Designing an antibody Fv against a WYL domain-containing protein

The target was a WYL domain-containing protein from Erysipelotrichales, possibly just one domain of it.

Target sequence: MQDIRKLDTSADALRNSFDPYAYSKTKMYMYSGEPVAVFLRCHKMILNDVIDQFGQEIILQETKDSDYFIARIYSTETGIMYYAMQYALYCEILEPSELRERVRNNLRKALSVYEKDKA

Starting Fv: VH: QVQLVQSGGEVKKPGASVKVSCKASGYTLKGKSISWVRQAPGQGLEWMGWIFSLGSFAKYAQKVQGRVSMTIDTHTSTANMELRSLRSDDTAVYYCAKGLLAKPKYPDVDIDVVWGQGTTVTVSS VL: DVVMTQSPLSLPVTLGQPASISCRSSQSLLEGKDYNFLSWFQQRPGQSPRRLIYKASDRDSGVPDRFSGSGSGTDFTLKISRVEAEDVGVYYCMQDLQLPPTFGGGTKVEIK

Predicted complex (target, then binder):
Amino acid sequence: MQDIRKLDTSADALRNSFDPYAYSKTKMYMYSGEPVAVFLRCHKMILNDVIDQFGQEIILQETKDSDYFIARIYSTETGIMYYAMQYALYCEILEPSELRERVRNNLRKALSVYEKDKA
Amino acid sequence: QVQLVQSGGEVKKPGASVKVSCKASGYTLKGKSISWVRQAPGQGLEWMGWIFSLGSFAKYAQKVQGRVSMTIDTHTSTANMELRSLRSDDTAVYYCAKGLLAKPKYPDVDIDVVWGQGTTVTVSS
Amino acid sequence: DVVMTQSPLSLPVTLGQPASISCRSSQSLLEGKDYNFLSWFQQRPGQSPRRLIYKASDRDSGVPDRFSGSGSGTDFTLKISRVEAEDVGVYYCMQDLQLPPTFGGGTKVEIK
């Protein structure tokens, strides 16, 4: 409650406790590719989720709308795309613009699946 | 008028601690982030870390990791940075800043950068 | 850490003349097609720093249009088209593509 001070040392120790071999294999199959930096506009209700997913290199900043925040994350393109599609109601890619457009196009296709009636 | 007003300068001995406060005037720190940057005499700028008021999340530069703590009290709109186990090479002007880091170019993310006036910390034996 | 190298270290300028400051990073700051994680700051004598430019070339609110940023990847330039007396100070570039954010060593602009 209240005055929570997050010390990087203790948080890093908890987050770094894992089996490197099992972790490495999982990442190879799901998240291949070089990391990219991406700006997300996120609703505050997903704050803990976005930190848990991308917290190693996350930067959090405000927006004019107090219900939202900006997360600058540094992760693989595939992982970011999955996250943005999964949380599409609460999370919007702002930049890079080509990644924003890919999500926008995927959402358009997904909507068409639900709107098929007279093709 | 939006301002960050910092606590006054301090003289400390090696091994002591210092706490620099940074109070927001004209707006609240709720939902805001604060970076801390220091500048040794005659030197350039060195980032120390930042803190985000939602979720009590902070990141610290490796050089000061383990010696620094940052907090935001949203009730008083005050950010604090504490640096422990002071050394002579910690002598610097310490700044707090809002909106320091990179932002996307997007209409509702047009957030002004605001710096505090700086706090001189002198560490001498 | 990403190393930011500025040149020149000192830049004496005649009032009304242009000034140009170079910044080079040890690795590319470009993400995607056009987002460079490069900012420019001005620190007037005895004052706190002030951001002039973000995203390599975008001026912050209230920054005069005589300041312009250019460059991409590893090489960046800040230009002042017509130097005024109030432009005296030290100018810093900063990257924040990778943590920790790092600053260049600064370029001192003086009126000669």

The site centred on a strand running from Glu57 to Gln61 and the following loop, Glu62 to Lys64. Neighbouring strands contributed Phe39, Arg72, Tyr74 and Glu95, and a helix presented Leu47, Asn48 and Ile51. Antibody residues are marked HC (heavy chain) or LC (light chain) and numbered sequentially along each; unmarked residues are the target's. All structures and outcomes here were computed, and none was measured.

1. LC F37N replaced a CDR-L1 ring that lay against Ala37, Phe39 and Arg72. In sum, this was a large predicted setback. LC Asn37 held no steady contact, the pose shifted, and HC Pro104 left Ile70 and Leu94. The ring probably helped seat the whole Fv.

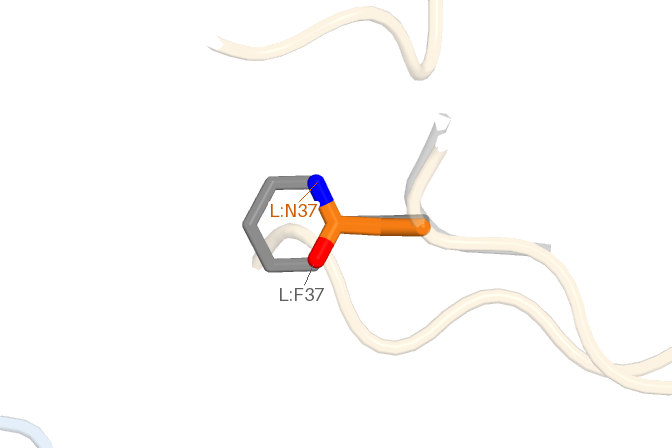
LC F37N, with the old binder laid onto the new pose and no target residue near enough to draw; close-ups show old side chains gray, new ones orange and target residues blue. These views use one predicted model apiece and draw its polar contacts as dashes; the description keeps to bonds found in a majority of the models.

2. The next variant was HC F57K + L101Y + P107E with LC D34N. HC Phe57 had touched Ile51, Ile58 and Leu60, HC Leu101 touched Ile59, HC Pro107 grazed Lys64, and LC Asp34 sat near Glu95. With these changes the complex was predicted to be more stable, and all were kept. HC Lys57 lay along Leu47 and Ile51 and hydrogen-bonded to Asn48, while HC Tyr101 covered both Ile59 and Gln61. HC Glu107 still only grazed Lys64, and LC Asn34 removed a like-charge pairing. Several of these could have helped.

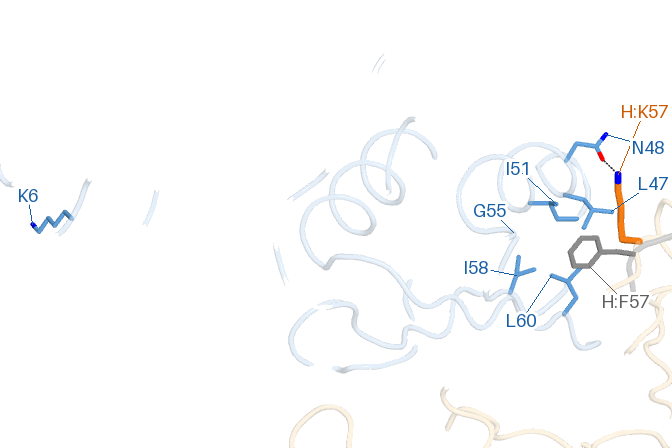
HC F57K beside Leu47, Asn48, Ile51, Ile58 and Leu60.

3. LC D96S changed a CDR-L3 residue whose backbone hydrogen-bonded to Arg72. Predicted binding was worse than for the best design so far. The bond survived, so the contacts offered no explanation; perhaps negative charge near Arg72 mattered.

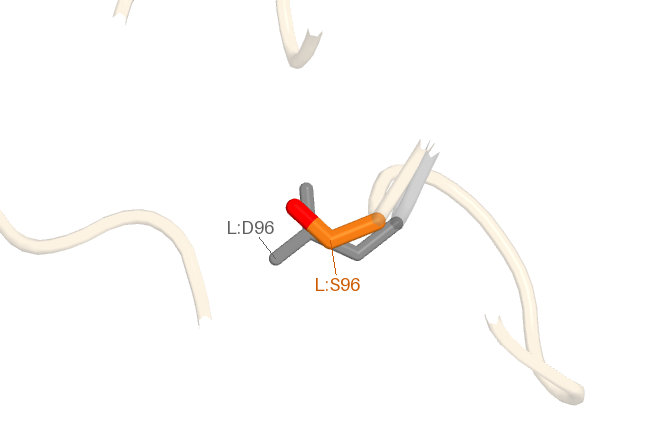
LC D96S, with no target residue near enough to draw.

4. HC Y101L + A102F + P104V came with LC E31L. In CDR-H3, HC Tyr101 had covered Ile59 and Gln61, HC Ala102 made a backbone bond to Gln61, and HC Pro104 touched Phe39, Leu94 and Glu95. LC Glu31 touched Val36 and bonded to the Ala37 backbone. The models registered a large regression. HC Phe102 and LC Leu31 found new packing, including on Phe39, but both hydrogen bonds vanished, HC Leu101 made only glancing contact, and HC Val104 missed Glu95. Extra hydrophobic surface apparently could not compensate.

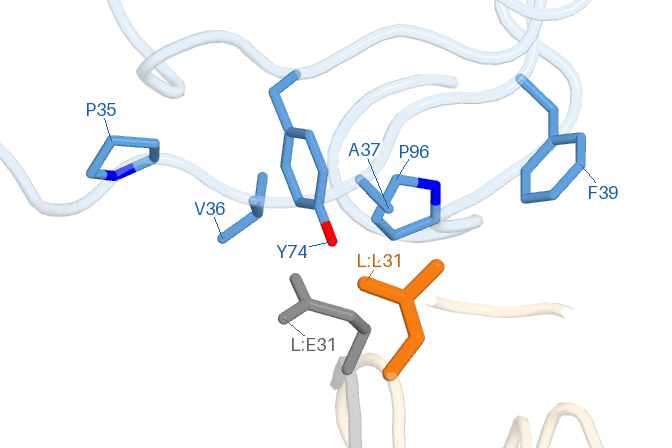
LC E31L beside Val36, Ala37, Phe39 and Pro96.

5. HC Y101I + LC L99E changed two residues resting on Ile59; the first also touched Gln61, the second Glu57. The predicted result was a major setback. HC Ile101 kept only Gln61, and LC Glu99 lost all steady contact, including its backbone bond to Glu57. Uncovering Ile59 and bringing an acid toward Glu57 were both plausible costs.

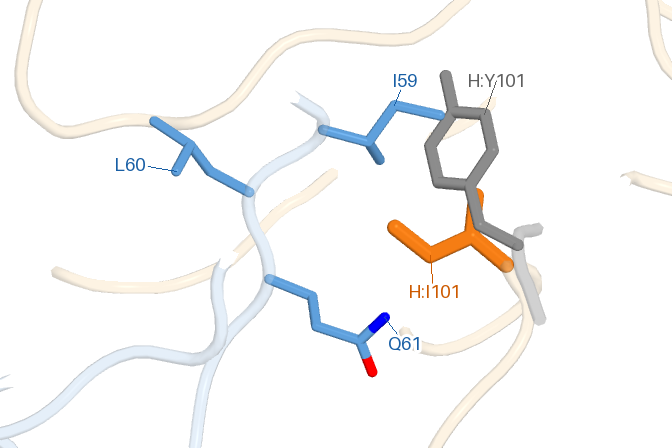
HC Y101I beside Ile59, Leu60 and Gln61.

6. HC A102Q + Y106T changed a residue backbone-bonded to Gln61 and a ring lying on Arg41 and Leu94. The modelled complex became more stable, and both changes were kept. HC Gln102 retained the bond, while HC Thr106 merely brushed Leu94. HC Pro104 regained Ile70 and the HC Glu107 backbone bonded to Lys64, suggesting that CDR-H3 had settled more comfortably.

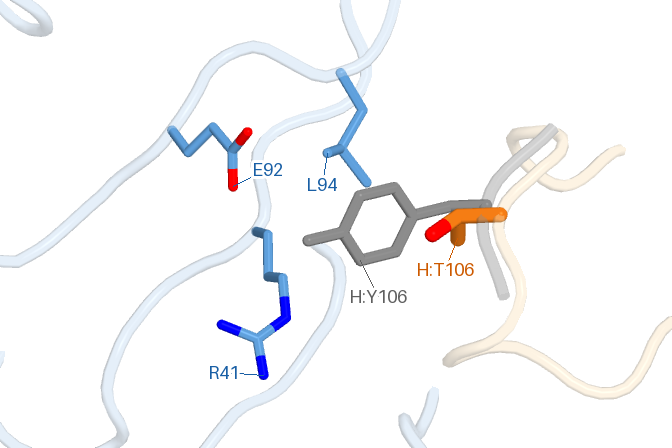
HC Y106T beside Arg41, Glu92 and Leu94.

7. HC K57F + Y101L restored two starting residues, replacing the lysine on Leu47, Asn48 and Ile51 and the tyrosine on Ile59 and Gln61. Binding was predicted to fall far below that of the best design so far. HC Phe57 returned to Ile51, Ile58 and Leu60 without the Asn48 bond, HC Leu101 reached only Ile59, and HC Trp50 lost Ile58. At least one of the two replaced residues therefore seemed important.

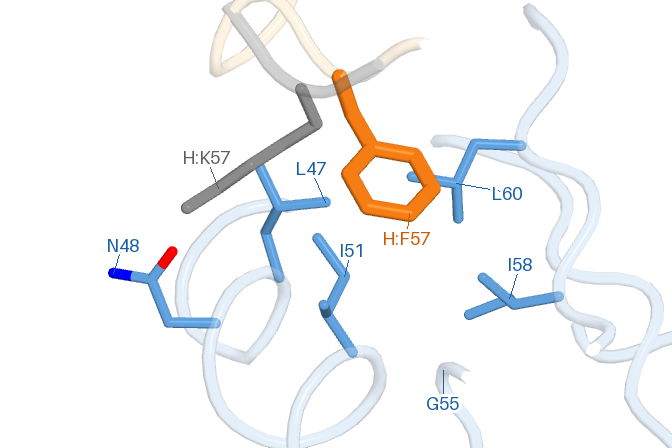
HC K57F beside Leu47, Asn48, Ile51, Ile58 and Leu60.

8. HC G55F + LC Q98F replaced a CDR-H2 glycine grazing Leu47 and a CDR-L3 glutamine against Tyr74. The models showed essentially no change, and neither was kept. The rings packed on those same residues, but HC Trp50 lost its bond to the Ile58 backbone, perhaps cancelling any gain.

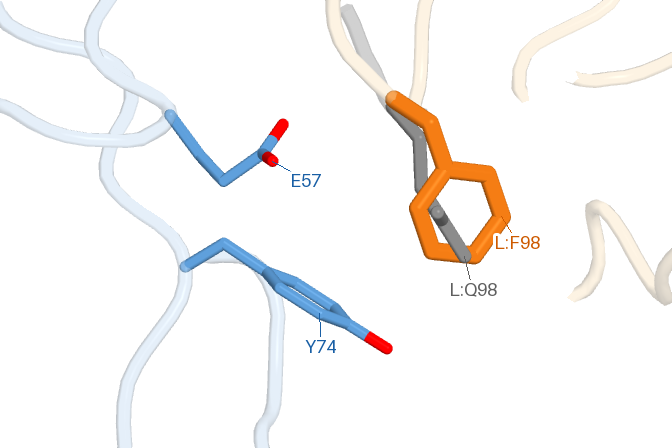
LC Q98F beside Glu57 and Tyr74.

9. HC G55I changed only that glycine near Leu47. This amounted to a large predicted setback. HC Ile55 packed on Leu47 and Ile51, but HC Lys57 lost Leu47 and Asn48, and the HC Trp50 bond went again. Since phenylalanine had been tolerated in the previous pair, the likely problem was the beta-branched shape crowding out the lysine.

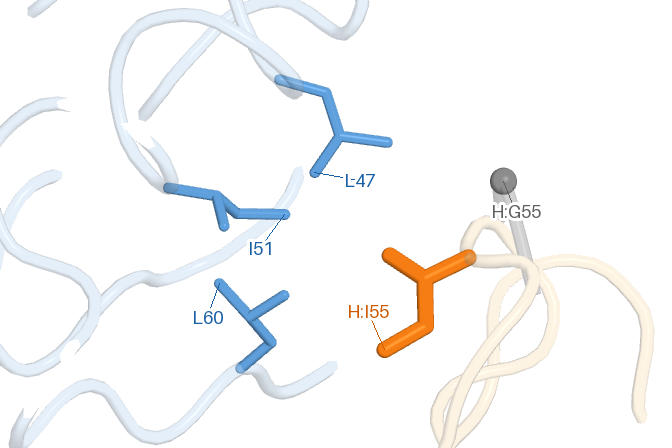
HC G55I beside Leu47, Ile51 and Leu60.

10. HC K32R + Y101L + K105S came with LC Y35R. The old residues had touched, respectively, Glu62, Ile59 and Gln61, Glu95 (through the binder's backbone), and Phe39. The complex was predicted to be much less stable. Most of these contacts persisted, and LC Arg35 added a salt bridge to Glu95. However, HC Leu101 traded packing on Gln61 for a backbone bond, and HC Ser33 lost its bonds to Leu60 and Glu62. A looser hold on the central strand may have outweighed the bridge.

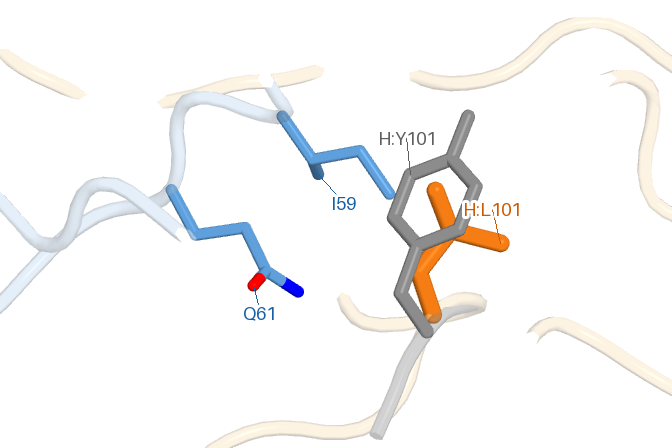
HC Y101L beside Ile59 and Gln61.

11. HC K103E reversed the charge of a residue resting on Gln61. Predicted binding was worse than for the best design so far. The packing remained, but the lysine had paired with Glu62 in some other variants, so repulsion from that acid was a reasonable guess.

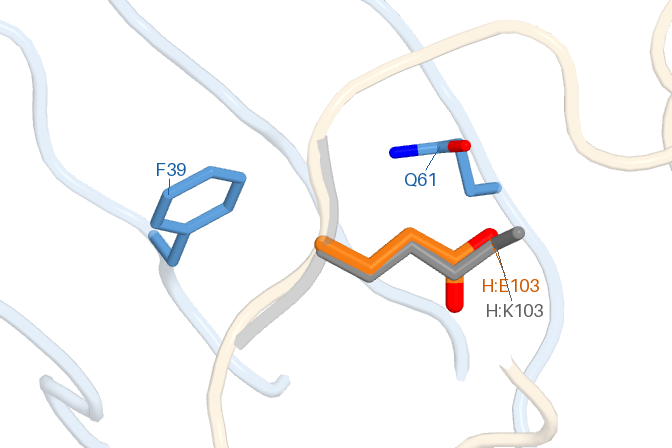
HC K103E beside Phe39 and Gln61.

12. LC Q98R revisited the glutamine against Tyr74. The models recorded an improvement, and the change was kept. LC Arg98 stayed on Tyr74 and added packing and a salt bridge with Glu57. That charge pairing, which phenylalanine could not offer, probably explained the gain.

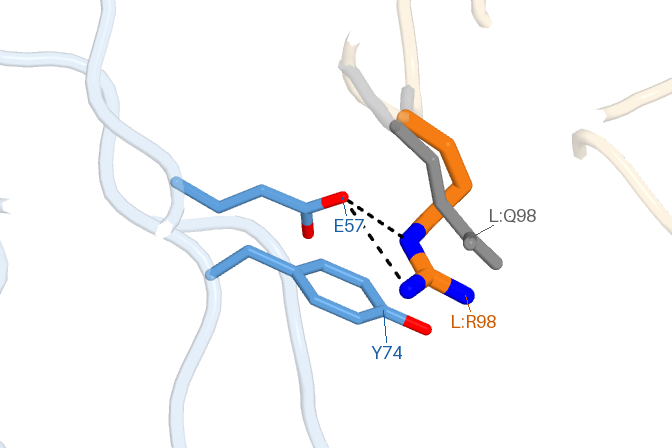
LC Q98R beside Glu57 and Tyr74.

13. In HC L54Q + K98R + D108L + V109L, the first residue had grazed Lys44, Leu47 and Phe69, and the second Glu62. HC Asp108 had salt-bridged Arg41 and backbone-bonded to Lys64, and HC Val109 touched Ile70. The prediction was neutral, and none was kept. HC Gln54 bonded to the Lys44 backbone, HC Arg98 salt-bridged Glu62, and HC Leu109 lay along Glu62 to Lys64. HC Leu108 gave up both polar links, so gains and losses seemingly balanced.

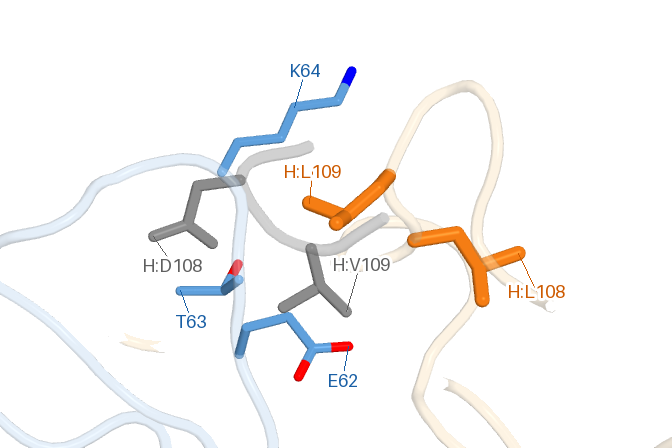
HC V109L + D108L beside Glu62, Thr63 and Lys64, with the old binder laid onto the new pose.

14. HC K98Y + Q102V + P104Y + D110R replaced residues that, respectively, grazed Glu62, backbone-bonded to Gln61, nestled among Phe39, Ile70, Leu94 and Glu95, and grazed Lys64. The modelled complex was far less stable. HC Tyr98 bonded to Glu62 and HC Val102 kept its bond, but HC Tyr104 missed Ile70 and HC Arg110 held nothing steadily. HC Tyr101 also lost Gln61 and HC Lys105 lost Glu95, consistent with a reshaped CDR-H3.

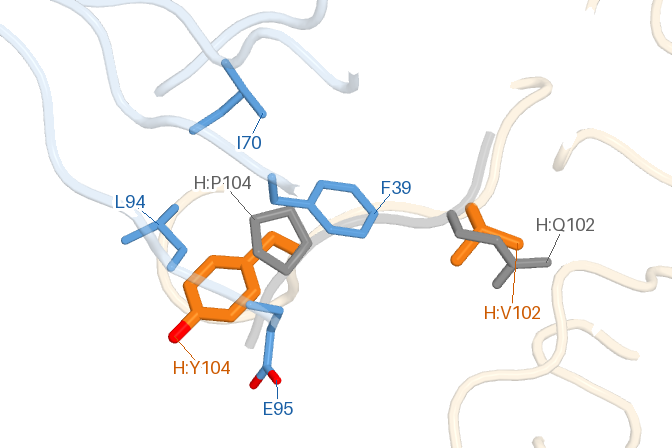
HC P104Y + Q102V beside Phe39, Ile70, Leu94 and Glu95.

15. HC P104L + K105Y + V109S came with LC L99S. Besides that same proline, these replaced a lysine backbone-bonded to Glu95, a valine on Ile70, and a leucine on Glu57 and Ile59. Predicted binding was far below that of the best design so far. HC Leu104 and HC Ser109 both missed Ile70, HC Tyr105 lost Glu95, and LC Ser99 kept Glu57 but not Ile59. Exposing both isoleucines probably contributed.

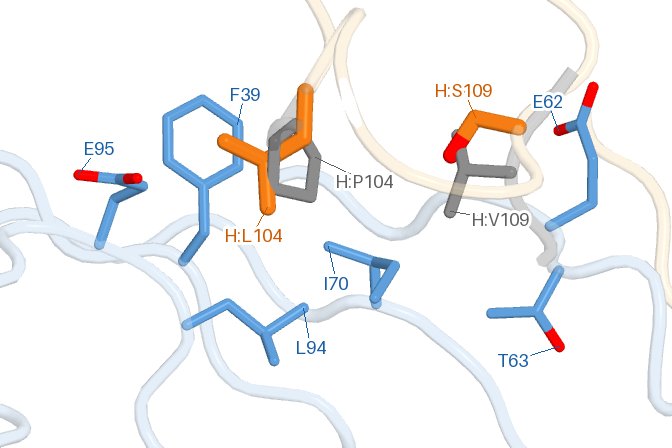
HC P104L + V109S beside Phe39, Ile70, Leu94 and Glu95.

The best design overall was variant 12, carrying HC F57K + L101Y + A102Q + Y106T + P107E and LC D34N + Q98R. It was predicted to bind far better than the start, with a confidently modelled interface.

Final Fv: VH: QVQLVQSGGEVKKPGASVKVSCKASGYTLKGKSISWVRQAPGQGLEWMGWIFSLGSKAKYAQKVQGRVSMTIDTHTSTANMELRSLRSDDTAVYYCAKGLYQKPKTEDVDIDVVWGQGTTVTVSS VL: DVVMTQSPLSLPVTLGQPASISCRSSQSLLEGKNYNFLSWFQQRPGQSPRRLIYKASDRDSGVPDRFSGSGSGTDFTLKISRVEAEDVGVYYCMQDLRLPPTFGGGTKVEIK

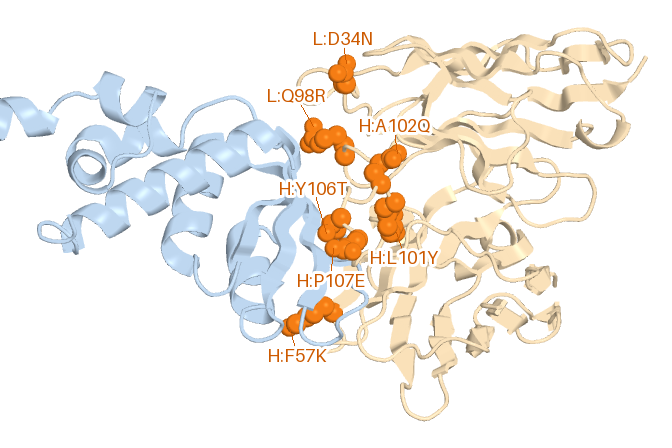
The final complex, with the target pale blue, the binder pale orange and side chains that differ from the start as orange spheres.

The predictions favored a close hold on the central strand, with HC Trp50 and HC Phe52 packed along it, tyrosine at HC 101 spanning Ile59 and Gln61, and leucine at LC 99. Around Phe39 they favored an aromatic ring at LC 37 and proline at HC 104. Every variant replacing HC Tyr101, HC Pro104 or LC Leu99 fared much worse in the models, though always alongside other changes. At the edges, they favored long basic side chains combining packing with a polar contact: HC Lys57 at Asn48 and LC Arg98 at Glu57. They argued against isoleucine at HC 55, an acid at HC 103, serine for LC Asp96, and new contacts gained at the expense of existing hydrogen bonds to the central strand.